The target is an SH3 domain-containing protein from Paracoccus.

Target sequence: MRSPFAALLALTVATGCAVGSGAVAQGAGPDDLLKLRKGPGLEHDVIIGLPDGTRLTRQNCVPNNGRVWCRVFLTDRPSVSGYASAEYLAHR

Starting nanobody, numbered sequentially along the chain: DVQLVESGGGLVQPGGSLRLSCAASGDTSSINLMGWYRQAPGKQRELVATISSGGNPYYADSVKGRFTISRDNAKNTVYLQMNSLRPEDTAVYYCNALVRRGGGRWKDYWGQGTLVTVSS

Predicted starting complex, target first:
Amino acid sequence: MRSPFAALLALTVATGCAVGSGAVAQGAGPDDLLKLRKGPGLEHDVIIGLPDGTRLTRQNCVPNNGRVWCRVFLTDRPSVSGYASAEYLAHR
Amino acid sequence: DVQLVESGGGLVQPGGSLRLSCAASGDTSSINLMGWYRQAPGKQRELVATISSGGNPYYADSVKGRFTISRDNAKNTVYLQMNSLRPEDTAVYYCNALVRRGGGRWKDYWGQGTLVTVSS
Repeated sequence: MRSPFAALLALTVATGCAVGSGAVAQGAGPDDLLKLRKGPGLEHDVIIGLPDGTRLTRQNCVPNNGRVWCRVFLTDRPSVSGYASAEYLAHR
Repeated sequence: DVQLVESGGGLVQPGGSLRLSCAASGDTSSINLMGWYRQAPGKQRELVATISSGGNPYYADSVKGRFTISRDNAKNTVYLQMNSLRPEDTAVYYCNALVRRGGGRWKDYWGQGTLVTVSS
């Protein structure tokens, strides 16, 4: 983050969201997994199950059938991406 | 319904190896994905490795290069070969099977867990 004033505030933004907003899987519970899906909706196949605490980067979200679905990727493995229900994505 | 039974856990020295097995029984033809998750005391359960019905594996970065997941479709069994074990690999390891139920519904099945302790 840069420190000169109008220029200073440019230095102070070195942390934060370069590609999307930070999120974490939350609310699935100890015996359930957040389902990462091929598309935005229950009709789309599951790619992988993600336990609570999984670090994600959240991108655009779309509504489908009363739920909001956000495109995400695993922060530690960006090549693993898909859609997750926003109700299980906490802001980090 | 699907039943999962893990085996192969135990006590091992750092740098050692263990092979975990997870035998599936019941309605096994409906299993879409199998995998291993682990939970250390006081921590959240974390993904270790998964394998699709087509044999495509995925590994968490913390185990990549040391652990290998494989499956034997004839025995409905998934294996986790754990090499170069470290004390931080100490956890209860749980087998998971993910089953498509239709209508957009998916269900996780879990084994009871097998304890792996890596200590000198």

All structures and effects described here are computed predictions, and none has been confirmed by experiment.

## Design 1: p.Arg100Glu

Arg100, in the binder's CDR3, forms a salt bridge with target Asp45, and p.Arg100Glu reverses its charge. The substitution is predicted to be strongly deleterious. No reliable complex emerges, so the explanation is an inference: a carboxylate here would replace attraction to Asp45 with repulsion.

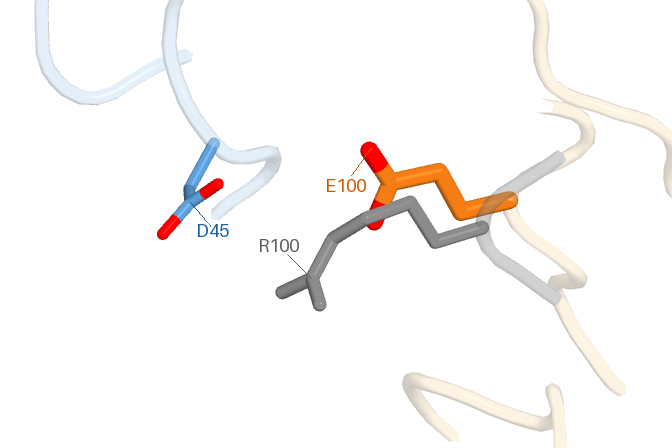
The p.Arg100Glu substitution beside target Asp45, with the old side chain in gray, the new one in orange and the target in blue. Only one of the repeated predictions is pictured each time, with dashes for its possible hydrogen bonds; only those that persist from model to model count as bonds in the text.

## Design 2: p.Gly104Tyr

CDR3 residue Gly104, which only grazes target Arg37 and Leu42, becomes tyrosine. This design comes out far behind the starting nanobody in the prediction. Its position on the target is uncertain, leaving no new contacts to interpret. The loop may depend on a backbone shape that glycine adopts more easily than tyrosine.

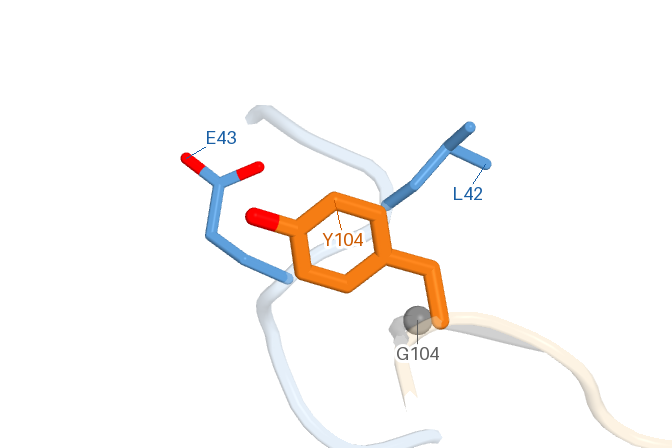
The p.Gly104Tyr substitution with target Leu42 and Glu43.

## Design 3: p.Asp108Asn

Asp108 in CDR3 has mixed surroundings: it rests on target Leu33 and forms a salt bridge with target Lys35, but also lies near the like charge of target Asp32. Replacing it with its uncharged amide, asparagine, is predicted to be highly beneficial, and this becomes the best design so far.

Asn108 keeps the packing against Leu33 and now hydrogen-bonds to Asp32. The salt bridge disappears, as does the contact between binder Leu98 and target Lys35. Turning a repulsive neighbour into a hydrogen-bond partner, with almost no change in shape, appears to outweigh both losses.

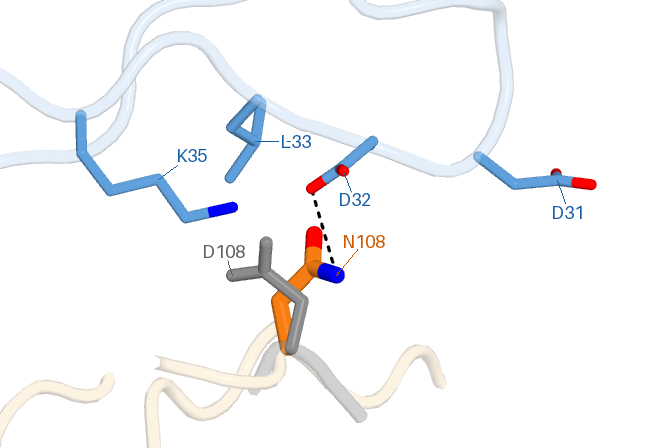
The p.Asp108Asn substitution among target Asp31, Asp32, Leu33 and Lys35.

## Design 4: p.Arg100Gln

With Asn108 in place, binder Arg100 makes only slight contact with target Asp45. Exchanging it for glutamine, which is polar but uncharged, is predicted to be harmful. Gln100 brushes Asp45 just as lightly, so the contacts alone do not explain the difference. Charges attract over a distance, and arginine may contribute even without a close salt bridge.

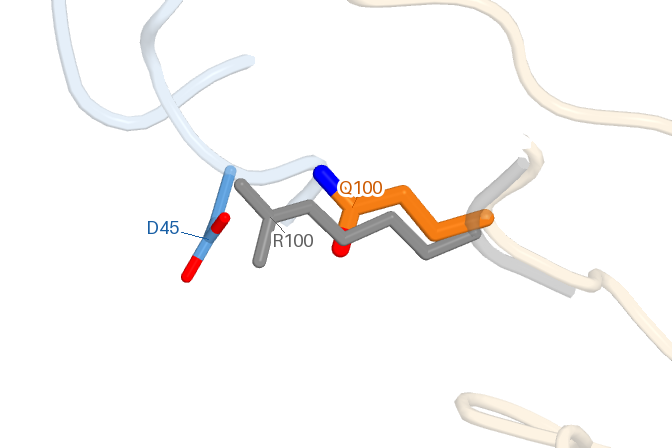
The p.Arg100Gln substitution near target Asp45.

## Design 5: p.Trp106Asp

Trp106 in CDR3 lies against target Asp45 and Val46. With a short, acidic aspartate in its place, the binder comes out behind the best design so far in the prediction.

Asp106 gains a salt bridge with target Arg37, and the binder's own Leu33 meets target Ile48. However, the tryptophan packing is gone, along with a backbone hydrogen bond from binder Gly104 to Arg37. The new ion pair apparently does not repay these losses.

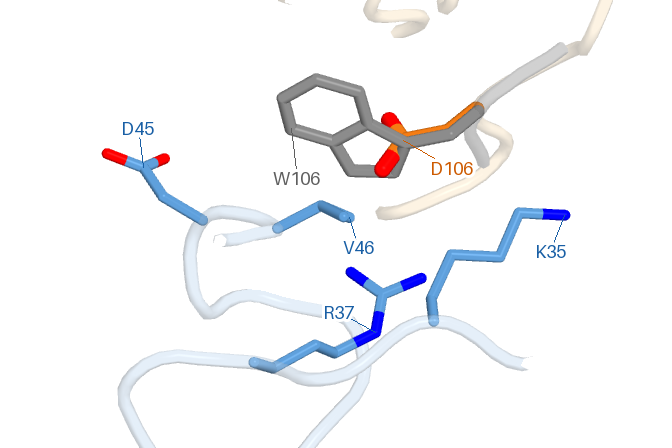
The p.Trp106Asp substitution with target Lys35, Arg37, Asp45 and Val46.

## Design 6: p.Asn96Glu

Asn96, at the base of CDR3, is in marginal contact with target Leu33. Glutamate at this position is predicted to be very harmful. The binder can no longer be placed with confidence. One possibility is that a longer, charged side chain is poorly accommodated beside a hydrophobic leucine that directly follows the target's acidic Asp31 and Asp32.

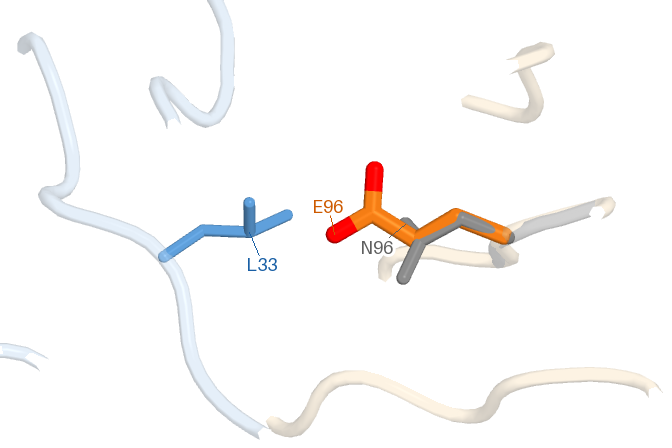
The p.Asn96Glu substitution near target Leu33, superimposed on the earlier design's pose.

## Design 7: p.Trp106Leu

Leucine replaces the binder tryptophan that covers target Asp45 and Val46, keeping the position hydrophobic but making it smaller. In the prediction, the design comes out far behind.

Leu106 contacts target Lys35 and Val46 but no longer Asp45. Elsewhere, binder Thr50 loses its packing against target Ile48, and binder Arg105 approaches the like-charged target Arg67. These changes suggest that the broad indole helps position the binder. Hydrophobicity alone seems insufficient, since leucine fares worse than aspartate.

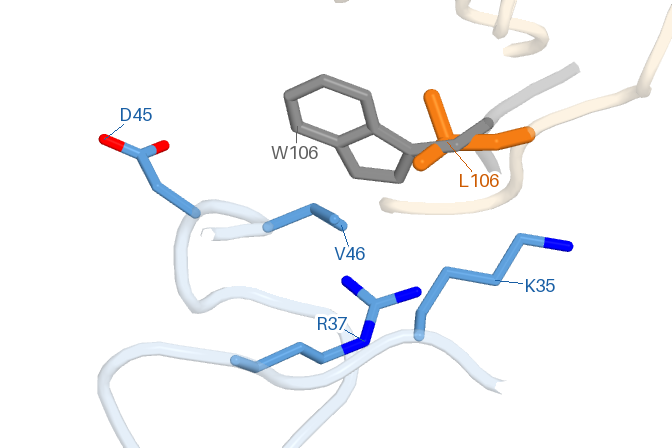
The p.Trp106Leu substitution with target Lys35, Arg37, Asp45 and Val46.

## Design 8: p.Asn108Phe

Binder Asn108, which hydrogen-bonds to target Asp32 and rests on target Leu33, becomes phenylalanine. The change is predicted to be deleterious.

The ring packs against target Leu33, Lys35 and Gly49, and binder Trp106 also reaches Lys35. Yet the bond to Asp32 is lost, and binder Thr50 and Gly104 lose their respective links to target Ile48 and Arg37. Extra nonpolar contact seems a poor exchange for a well-placed amide.

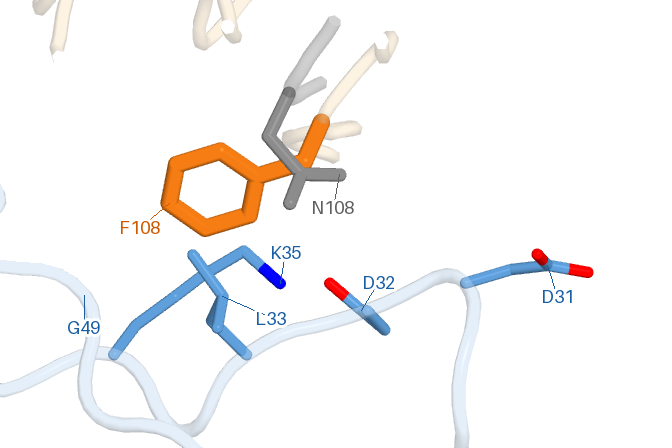
The p.Asn108Phe substitution among target Asp31, Asp32, Leu33, Lys35 and Gly49.

## Design 9: p.Asn108His

Histidine, a ring capable of hydrogen bonding, takes the place of binder Asn108 beside target Asp32 and Leu33. This is predicted to be strongly deleterious.

His108 packs against both residues and target Lys35, but its hydrogen bond goes to Lys35 instead of Asp32. The backbone bond between binder Gly104 and target Arg37 is again lost. The position probably needs both the right partner and a compact shape, although the contacts do not show why histidine costs more than phenylalanine.

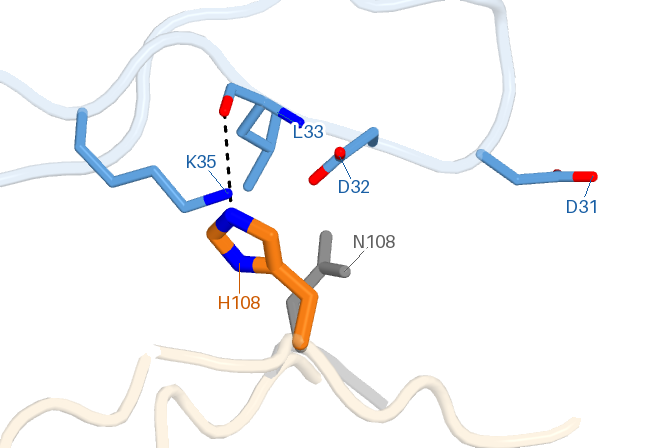
The p.Asn108His substitution among target Asp31, Asp32, Leu33 and Lys35.

## Design 10: p.Asn32Val + p.Trp106Arg

Valine replaces CDR1 residue Asn32, which has no consistent target contact, while arginine replaces binder Trp106 over target Asp45 and Val46. The pair comes out far behind in the prediction and yields no dependable binding arrangement. Losing the tryptophan is a plausible cause, given the single substitutions there, but a contribution from Val32 cannot be excluded.

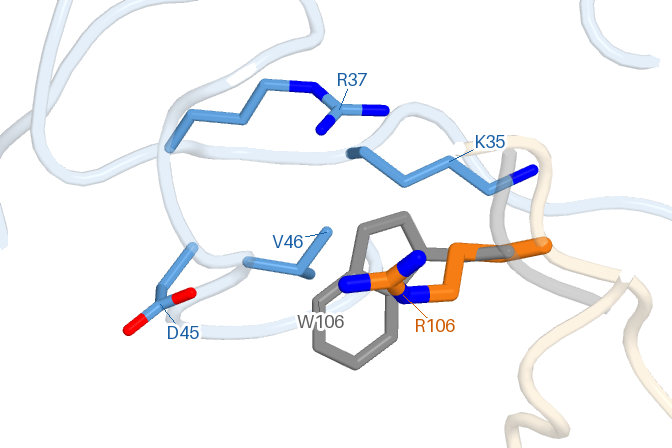
The p.Trp106Arg substitution with target Lys35, Arg37, Asp45 and Val46.

## Design 11: p.Gly104Ala

In the best design so far, the backbone of Gly104 hydrogen-bonds to target Arg37. Adding a methyl group through p.Gly104Ala is predicted to be harmful.

Ala104 touches target Leu42 and gives up the Arg37 bond, while binder Leu33 and Lys64 gain packing against target Ile48 and Arg77, respectively. A methyl group may bury too little surface to make up for the lost hydrogen bond.

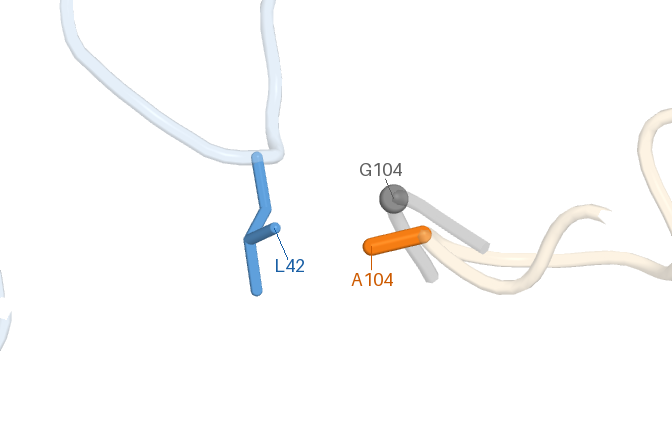
The p.Gly104Ala substitution beside target Leu42.

## Design 12: p.Arg100Gly

Glycine removes the whole side chain of binder Arg100, which lightly touches target Asp45. The substitution is predicted to be very harmful, and the modelled complex is unreliable. Glycine loses the charge, as glutamine does, but may also loosen CDR3, which would account for its larger penalty.

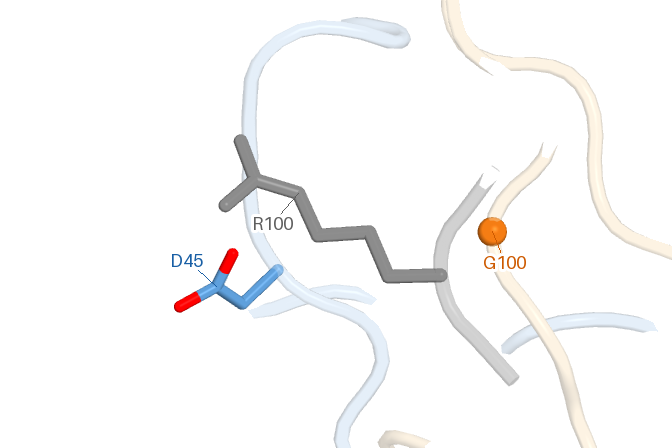
The p.Arg100Gly substitution near target Asp45.

## Design 13: p.Asn108Glu

Binder Asn108, the partner of target Asp32 and Leu33, is changed to glutamate. The design comes out far behind in the prediction, with no trustworthy placement on the target. A negative charge here probably restores the repulsion from Asp32 that the original aspartate faces, this time on a longer side chain.

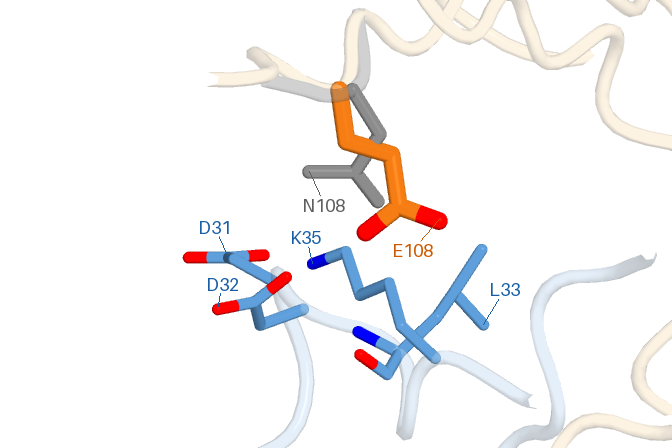
The p.Asn108Glu substitution superimposed on the earlier design's pose, with target Asp31, Asp32, Leu33 and Lys35.

## Design 14: p.Asn32Leu + p.Asn96Ala

Two binder asparagines become nonpolar: Asn32, which lacks a stable target contact, becomes leucine, and Asn96, which skims target Leu33, becomes alanine. Together they are predicted to be strongly deleterious.

No confident complex is obtained, and the sparse original contacts do not explain the penalty. Either asparagine might support the shape of the binding loops, but their effects cannot be separated here.

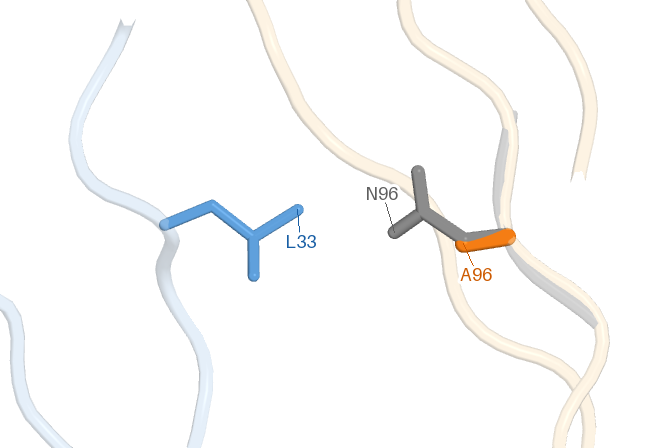
The p.Asn96Ala substitution near target Leu33, superimposed on the earlier design's pose.

## Design 15: p.Tyr59Gly + p.Arg100Lys

Tyr59 in CDR2, whose backbone hydrogen-bonds to target Arg77, becomes glycine. Binder Arg100, at the edge of contact with target Asp45, becomes lysine. The combination comes out ahead in the prediction, and both substitutions join Asn108 in the best design so far.

Gly59 preserves the bond to Arg77, which needs no side chain, and Lys100 forms a salt bridge with Asp45. That ion pair is a plausible source of the gain, but glycine could also help CDR2 settle, and neither substitution is tested alone.

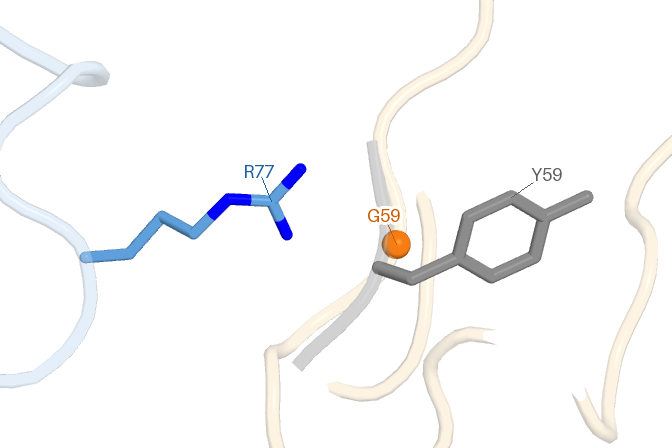
The p.Tyr59Gly substitution beside target Arg77.

## Design 16: p.Lys100Asp + p.Trp106Phe

Aspartate replaces binder Lys100, the salt-bridge partner of target Asp45, and phenylalanine replaces binder Trp106, which covers Asp45 and target Val46. The result is predicted to be very harmful, leaving the binding geometry unresolved. Charge reversal and a smaller ring could each undermine recognition of this patch, in line with earlier substitutions at both positions.

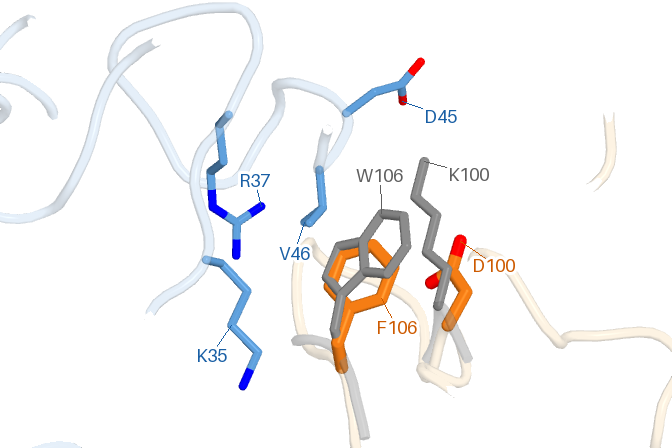
The p.Lys100Asp + p.Trp106Phe substitutions with target Lys35, Arg37, Asp45 and Val46.

## Design 17: p.Lys100Arg + p.Asn108Asp

Two binder positions return to their starting residues while Gly59 stays. Beforehand, Lys100 pairs with target Asp45, and Asn108 engages target Asp32 and Leu33. This design comes out far behind in the prediction.

Arg100 maintains the Asp45 salt bridge. Asp108 keeps the Leu33 contact and regains its bridge to target Lys35, but again sits near Asp32. Binder Tyr37 adds packing against target Gly49, and binder Ser62 touches and hydrogen-bonds to target Arg77. Renewed repulsion at position 108 is the likeliest cause, since Design 3 isolates the opposite change.

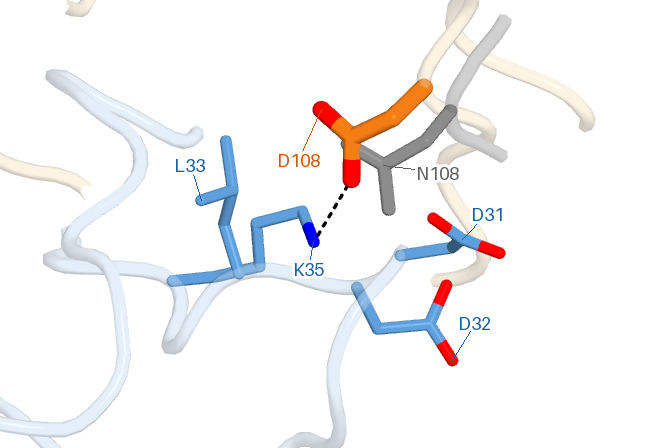
The p.Asn108Asp substitution among target Asp31, Asp32, Leu33 and Lys35.

## Design 18: p.Tyr58Ile

Tyr58 in CDR2 lies against target Ile48, Arg77 and Val80. Isoleucine in its place is predicted to be helpful and is carried into the best design so far.

Ile58 retains the contacts with Ile48 and Val80 while dropping the one with Arg77. A compact, branched hydrocarbon may fit these two aliphatic side chains better than a large ring with a polar tip.

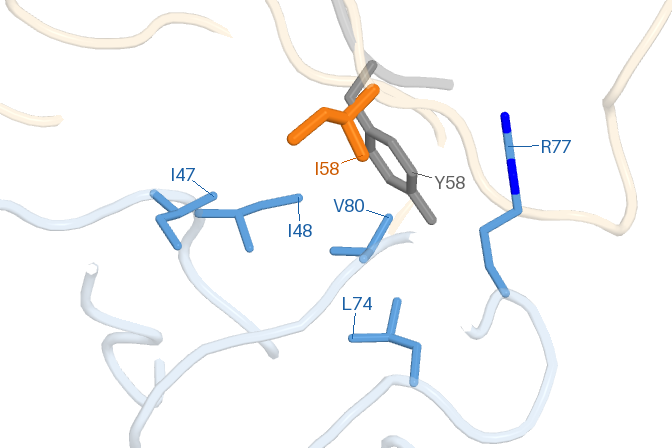
The p.Tyr58Ile substitution with target Ile47, Ile48, Leu74, Arg77 and Val80.

## Design 19: p.Gly104Met

Methionine replaces binder Gly104, whose backbone bonds to target Arg37. The substitution is predicted to be neutral and is not kept.

Met104 exchanges that bond for packing against target Leu42 and Glu43. Its long, flexible chain may recover what alanine cannot, while fitting more easily than a rigid tyrosine. The comparison is tentative because each is tested in a different background.

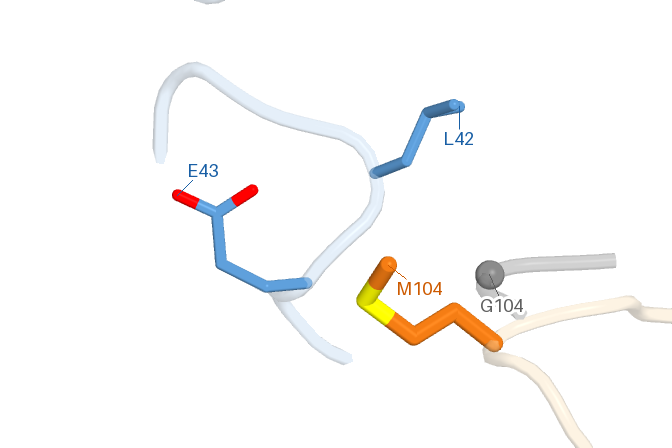
The p.Gly104Met substitution with target Leu42 and Glu43.

## What the target wants from a binder

The best design overall is Design 18, which carries p.Tyr58Ile + p.Tyr59Gly + p.Arg100Lys + p.Asp108Asn. It comes out far ahead of the starting nanobody in the prediction, and its interface is modelled with confidence.

Its sequence is: DVQLVESGGGLVQPGGSLRLSCAASGDTSSINLMGWYRQAPGKQRELVATISSGGNPIGADSVKGRFTISRDNAKNTVYLQMNSLRPEDTAVYYCNALVKRGGGRWKNYWGQGTLVTVSS

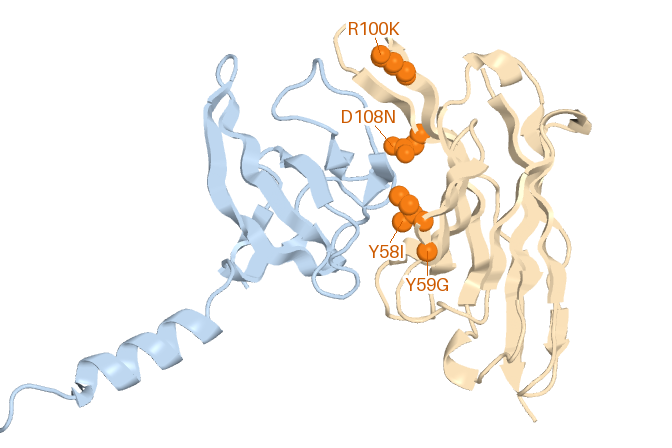
The whole final complex, with the target in pale blue, the binder in pale orange and the side chains that differ from the start as orange spheres.

The predictions favor nonpolar packing bordered by well-matched polar groups. Binder Leu47, Thr50 and Ile58 gather on target Ile48, with isoleucine preferred over tyrosine at position 58. Binder Leu33, Leu98 and Trp106 cover target Val46. Framework residues Tyr37 and Trp110, neither of which is varied, pack against target Leu33 and hydrogen-bond to the backbone of target Gly49 and Asp31, respectively. The backbones of binder Gly59 and Gly104 engage target Arg77 and Arg37.

The clearest predicted preferences lie in CDR3: a positive side chain at position 100 facing target Asp45, tryptophan at 106, and a small neutral amide at 108 that bonds to target Asp32. Glycine suits position 104, with methionine tolerated, and Asn96 is best retained. The predictions argue against acidic residues at 96, 100 and 108, rings at 108, smaller side chains at 106, and alanine or tyrosine at 104. They also favor judging each salt bridge by its surroundings, since those made to target Lys35 and Arg37 come with nearby repulsion or lost packing.